Designing a minibinder for an archaeal glutaredoxin domain-containing protein

The target is a glutaredoxin domain-containing protein from Candidatus Bathyarchaeota archaeon.

Target sequence: MKGSPEVKKLVLYTSEGCTRCPILKKWMEDKSVEFQEKDLGNSEVMADLIMRDVYIMSSPALEVKGEVYTEEEIFDTNGIAEDRLYKILDGEINGKE

Starting binder sequence: MSRRARRLVVRALKRLRAAGLSKRRFFREGMRALGRLMAMADSPREAQQVSDLFTALIRKALN

This is the structural model for those sequences.
């Protein structure tokens, strides 16, 4: 079961005070990517991640198909690492299909 | 919450789980670890964040 807007396979992890979080969120919205947003400041959210052995040390982070990509994988010295993000989000953007 | 504090919380949880404790001993040792983690926090706000997170972790690990 995939391709349905009801199936949330993409999660954007943000936190309060995260200056890069709005940048990534805006980029994803501009690309019409559907995602669920979860706040890392919420102890329940962070505890769920830790119990799965997922250790997010900085925001933003992006979970795609169960795999979590860190801030360092999403951003480089020039901002959003767009080429890498397009590959990570390939099936979610649907832009080239 | 700072990266240092998060690392300390995660390390404390991993040590507790690796000990193979009964649920009652896990809870007891968890609360003692929580006290130590809060004492290492850099501010009252960070101590609160550590407490909320570690308490949630303990509850989830016991379920």
């Amino acid at each position: 079961m995939k391709g349905s807007p009801e199936v949330k396979k993409l999660v954007l992890y943000t936190s309060e005070g995260c200056t890069r979080c709005p940048i990534l969120k805006k980029w994803m919205e501009d690309k019409s990517v559907e995602f669920q947003e979860k706040d890392l400041g919420n102890s329940e959210v962070m505890a769920d991640l830790i119990m799965r052995d997922v250790y997010i040390m900085s925001s933003p982070a992006l979970e795609v198909k169960g795999e979590v990509y860190t801030e360092e994988e999403i951003f480089d010295t020039n901002g959003i690492a767009e080429d890498r993000l397009y590959k990570i989000l390939d099936g979610e953007i649907n832009g080239k299909e | 919450m700072s990266r240092r504090a998060r690392r300390l919380v995660v390390r404390a949880l991993k040590r507790l789980r690796a000990a193979g404790l009964s649920k009652r001993r896990f809870f007891r040792e968890g609360m003692r670890a929580l006290g130590r983690l809060m004492a290492m926090a850099d501010s009252p706000r960070e101590a609160q964040q550590v407490s909320d997170l570690f308490t949630a972790l303990i509850r989830k690990a016991l379920n």

Every structure and binding outcome here is a computed prediction, and none has been measured.

1. What happens with threonine in place of the binder's Val10? Computed binding goes down sharply. In the starting design, which is the first incumbent (the best so far), Val10 rests against the target's Ile50 and Tyr55. The model cannot place the variant with confidence. Threonine is close to valine in shape but trades a methyl for a hydroxyl, so this spot probably needs a nonpolar side chain.

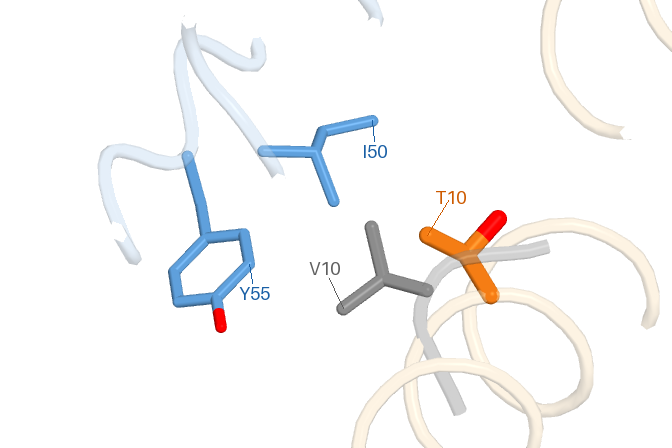
Threonine in place of Val10, overlaid on the incumbent's pose near the target's Ile50 and Tyr55, with the old side chain gray, the new one orange and target residues blue. Each close-up shows one of several predicted models, with close polar atoms joined by dashes; the text counts only contacts that most of the models share.

2. How does the binder fare with threonine in place of Lys60? It is much less likely to bind, by the model. Lys60 forms salt bridges with the target's Glu44 and Asp48 and lies against Ala47 and Met51. Threonine has neither the charge nor the reach for this, which may be why no reliable pose emerges.

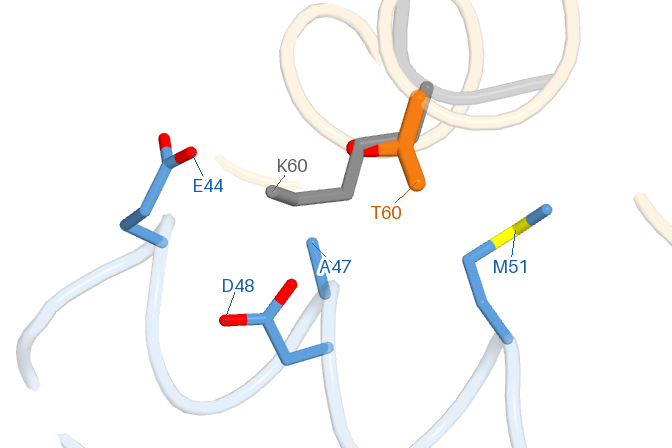
Threonine in place of Lys60, overlaid on the incumbent's pose beside the target's Glu44, Ala47, Asp48 and Met51.

3. What follows from alanine in place of Val10 and glutamate in place of Lys14? The pair comes out far behind in the prediction. Both original residues contact the target's Tyr55, Val10 also meets Ile50, and the variant's position is uncertain. Alanine would cover less of this patch and glutamate reverses a charge, but their effects cannot be separated.

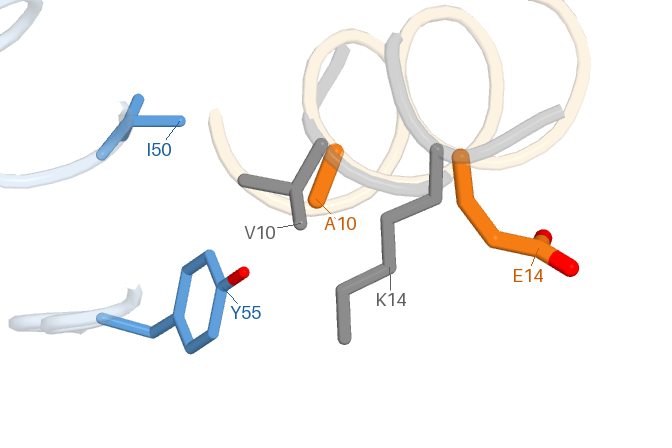
Alanine in place of Val10 and glutamate in place of Lys14, overlaid on the incumbent's pose with the target's Ile50 and Tyr55.

4. What does asparagine in place of the binder's Arg6 do? This change is expected to hurt badly. Arg6, on the first helix, leans on Met57 in a target loop, and the variant has no dependable pose. The long stem of arginine offers a methionine some nonpolar surface, which short, polar asparagine probably cannot match.

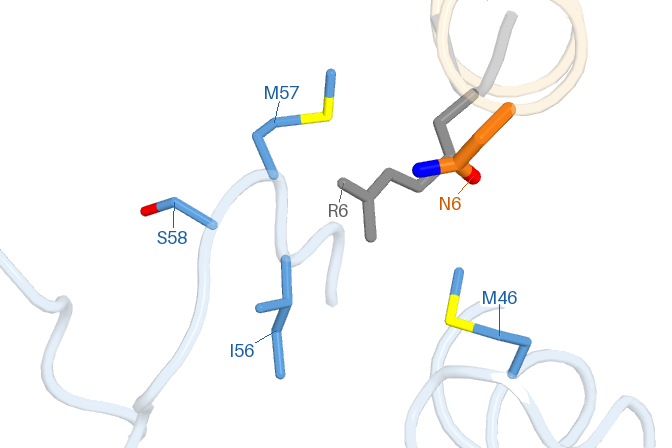
Asparagine in place of Arg6, with the target's Met46, Ile56, Met57 and Ser58.

5. And lysine in place of Arg6, together with glutamate in place of Lys14? The design is predicted to bind far worse. The original residues touch the target's Met57 and Tyr55 respectively, and the model settles on no arrangement for their replacements. Lysine keeps the charge at position 6, so suspicion falls on Glu14, also present in step 3, though it is never tested alone.

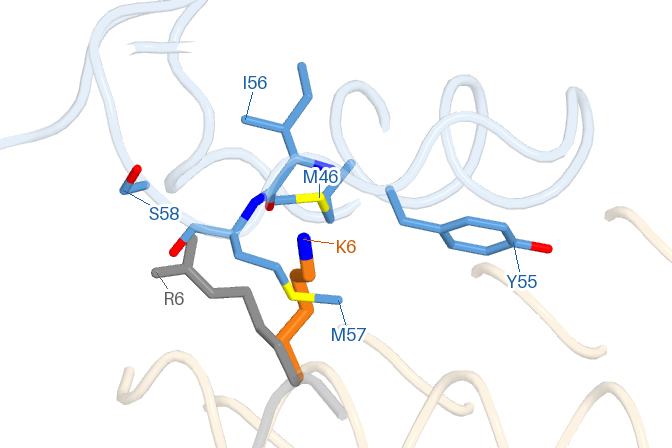
Lysine in place of Arg6, overlaid on the incumbent's pose near the target's Met46, Tyr55 and Met57.

6. What comes of isoleucine in place of Arg6, glycine in place of Ala56 and aspartate in place of Ala61? Computed binding falls steeply, leaving no trustworthy pose. Besides Arg6's contact with the target's Met57, the incumbent has Ala56 grazing Ser43 and Ala47, and Ala61 grazing Met51. Glycine could loosen the binder's third helix, and aspartate could sit poorly beside a methionine, but any of the three changes may be responsible.

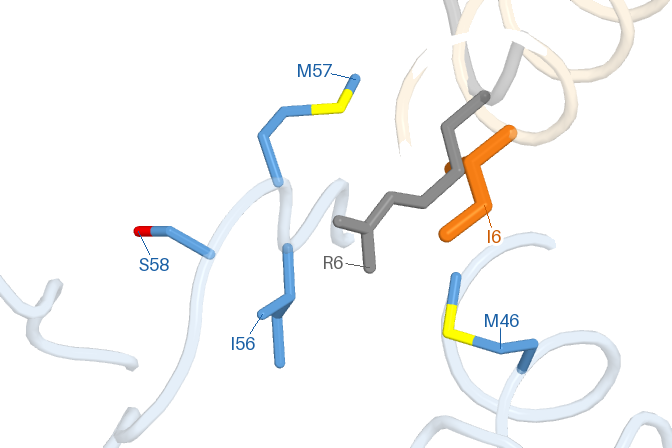
Isoleucine in place of Arg6, with the target's Met46, Ile56, Met57 and Ser58.

7. How about isoleucine in place of Leu53 with arginine in place of Ala61? By the model, this binder is far less likely to bind. Leu53 nestles against Met46, Ala47 and Ile50 on the target's helix, while Ala61 only brushes Met51. With the variant's placement unresolved, either isoleucine's different branching or arginine's bulk and charge could be the cause.

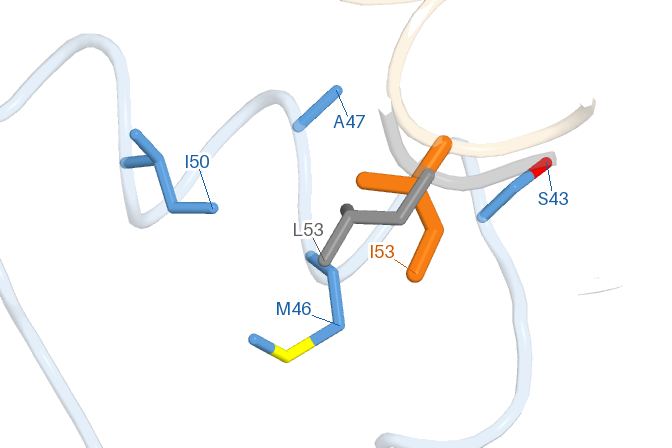
Isoleucine in place of Leu53, with the target's Ser43, Met46, Ala47 and Ile50.

8. What is the effect of glutamine in place of Lys14, glycine in place of Ala56 and glutamate in place of Leu57? Together they are expected to hurt greatly, and the model finds no convincing fit. In the incumbent, Lys14 meets the target's Tyr55, Ala56 skims Ser43 and Ala47, and Leu57 covers Ala47, Ile50 and Met51. A negative charge on that last, oily patch is a plausible cause, though the other changes may contribute.

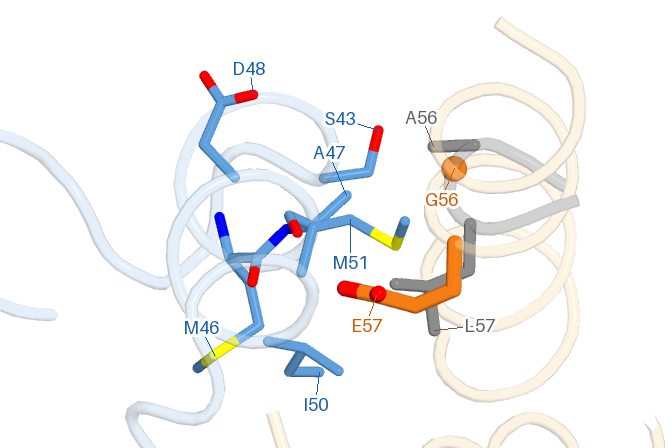
Glutamate in place of Leu57 and glycine in place of Ala56, overlaid on the incumbent's pose near the target's Ser43, Ala47, Ile50 and Met51.

9. Where do histidine in place of Asp52 and isoleucine in place of Leu53 leave the binder? It ends up far behind in the prediction, without a settled pose. Asp52 has only a glancing contact with the target's Ser43, whereas Leu53 engages Met46, Ala47 and Ile50. Isoleucine also features in step 7, which suggests, without proving, that leucine's shape matters here.

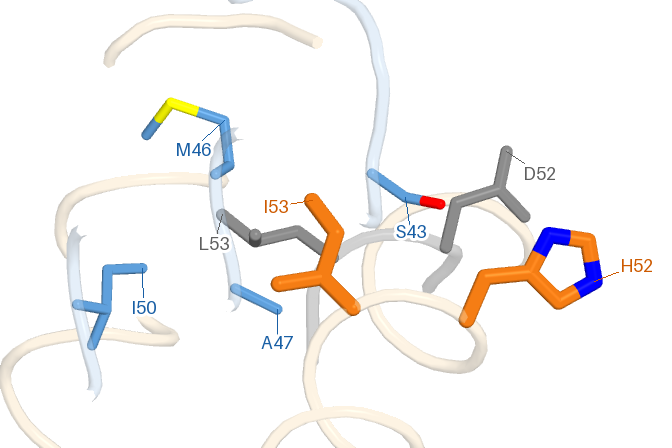
Isoleucine in place of Leu53 and histidine in place of Asp52, with the target's Ser43, Met46, Ala47 and Ile50.

10. What happens with glutamate in place of Arg25 and leucine in place of Ala56? Computed binding goes up, and this design becomes the incumbent, carrying both changes forward. Where Ala56 skims the target's Ser43 and Ala47, leucine presses against both and against Glu44. Position 25, on the binder's second helix, makes no lasting target contact before or after. The added contact might help, but so might the shift in charge, and this step cannot tell them apart.

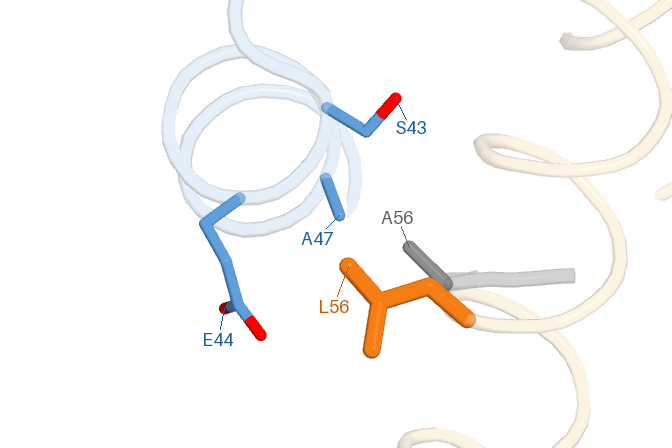
Leucine in place of Ala56, with the target's Ser43, Glu44 and Ala47.

11. What follows from histidine in place of Arg7, serine in place of Val10 and isoleucine in place of Leu56? The variant is predicted to bind much worse than the incumbent. Arg7 lies against the target's Met57, Val10 against Ile50 and Tyr55, and Leu56 against Ser43, Glu44 and Ala47. The new contacts cannot be read reliably. Step 1 makes polar serine at position 10 a likely contributor, although three changes share the result.

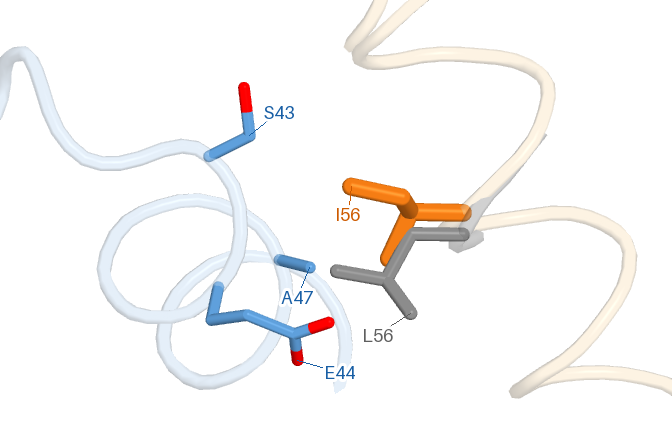
Isoleucine in place of Leu56, with the target's Ser43, Glu44 and Ala47.

12. How does the binder fare with isoleucine in place of Leu13? Predicted binding drops a long way, and the pose becomes uncertain. Leu13 makes only faint contact with the target's Ile50 and Met51, too little to explain so large an effect. Perhaps isoleucine, which branches next to the backbone, disturbs the first helix or its fit within the binder.

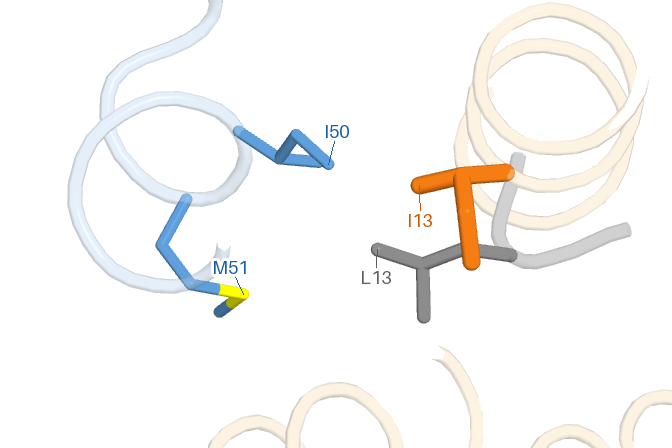
Isoleucine in place of Leu13, with the target's Ile50 and Met51.

13. What comes of phenylalanine in place of Arg6, glycine in place of Ala18 and glutamate in place of Asp42? The binder is more likely to bind, by the model, and all three changes pass into the new incumbent. Arg6, which by now rests on the target's Met46, gives way to a ring that meets Met46, Ile50, Tyr55 and Met57. Binder positions 18 and 42 have no persistent target contact in either design. A broad aromatic face on this largely nonpolar patch is the likeliest explanation, though it is not tested alone.

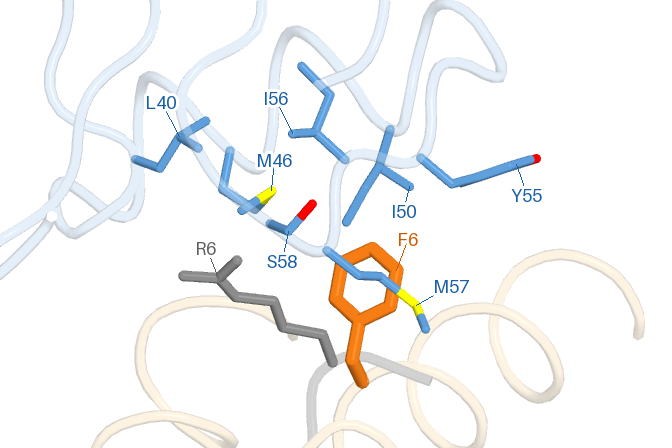
Phenylalanine in place of Arg6, with target residues including Met46, Ile50, Tyr55 and Met57.

14. What does alanine in place of the binder's Leu56 do? It comes out ahead in the prediction and becomes the incumbent. Alanine only brushes the target's Ser43, Glu44 and Ala47, where leucine sits firmly, but the binder's Arg59 gains a salt bridge with Glu44. The smaller side chain may leave room for that pairing. This return to the starting residue also casts doubt on leucine as the source of the gain in step 10.

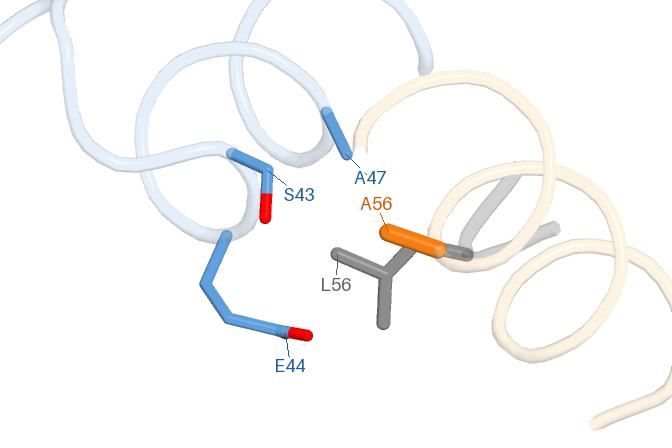
Alanine in place of Leu56, with the target's Ser43, Glu44 and Ala47.

15. How about threonine in place of Leu53 with leucine in place of Lys60? Computed binding goes down heavily. Thr53 merely grazes the target's Ser43 and the Met46, Ala47 and Ile50 that Leu53 covers. Leu60 keeps only the contact with Ala47, giving up Met51 and the salt bridges with Glu44 and Asp48. Elsewhere, the binder's Lys14 loses a hydrogen bond to the target's Tyr55, while the binder's Arg17 gains a salt bridge with the target's Asp53. That one new pairing apparently cannot offset the losses.

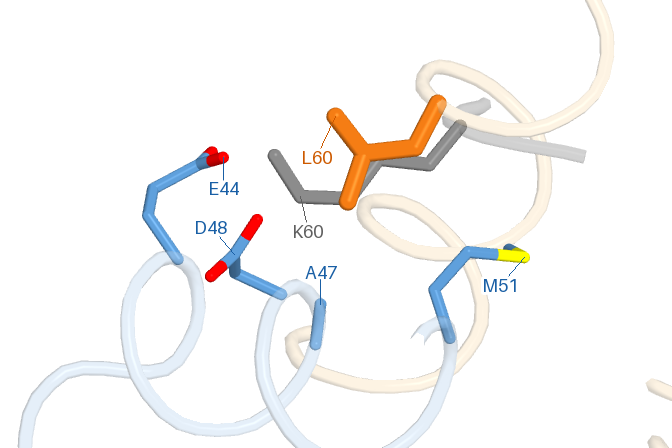
Leucine in place of Lys60, with the target's Glu44, Ala47, Asp48 and Met51.

16. What is the effect of arginine in place of Phe6, isoleucine in place of Leu13 and glycine in place of Leu57? The design is predicted to bind far worse and cannot be positioned with any certainty. It removes the ring that meets the target's Met46, Ile50, Tyr55 and Met57, along with the leucine covering Ala47, Ile50 and Met51. It also repeats the change from step 12, beside Ile50 and Met51, so the loss cannot be assigned to one position.

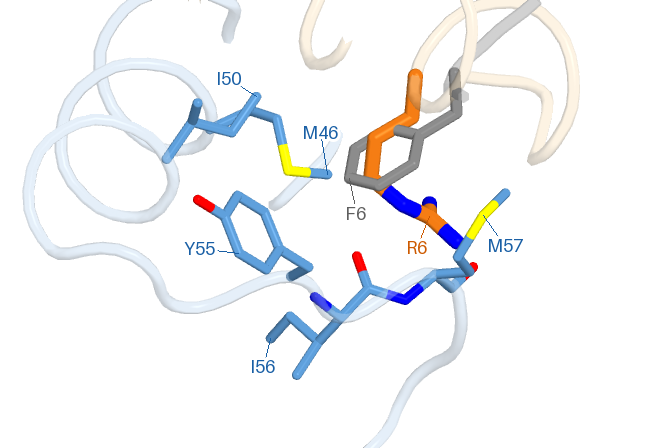
Arginine in place of Phe6, overlaid on the incumbent's pose near the target's Met46, Ile50, Tyr55 and Met57.

The best design overall is the incumbent from step 14. It is predicted to bind far better than the start, with a confidently modelled interface, and differs from it by Phe6, Gly18, Glu25 and Glu42.

Final binder sequence: MSRRAFRLVVRALKRLRGAGLSKREFFREGMRALGRLMAMAESPREAQQVSDLFTALIRKALN

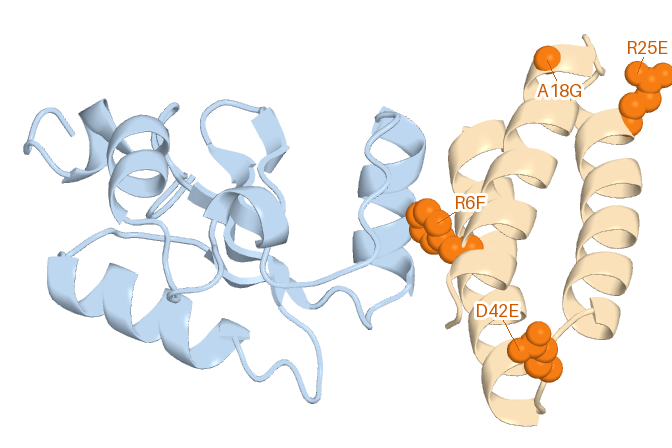
The final complex, with the target pale blue, the binder pale orange and the side chains that differ from the start as orange spheres.

For this target, the predictions favor nonpolar cover over Met46, Ala47, Ile50 and Met51 on its helix and over Tyr55 and Met57 in the adjoining loop. The binder supplies it with an aromatic ring at position 6, valine at 10 and leucines at 53 and 57, flanked by Arg3 against the target's Met57 and Lys14 hydrogen bonding to Tyr55. The target's acidic Glu44 and Asp48 appear to want long, positive partners: the binder's Lys60 reaches both, and Arg59 reaches Glu44 when a small alanine occupies position 56.

The predictions argue most directly against a polar group at binder position 10, a short polar residue at 6, loss of the lysine at 60 and isoleucine at 13. Less certainly, since these changes come only in combination, they disfavor replacing the leucines at 53 and 57, glutamate at 14 and glycine at 56.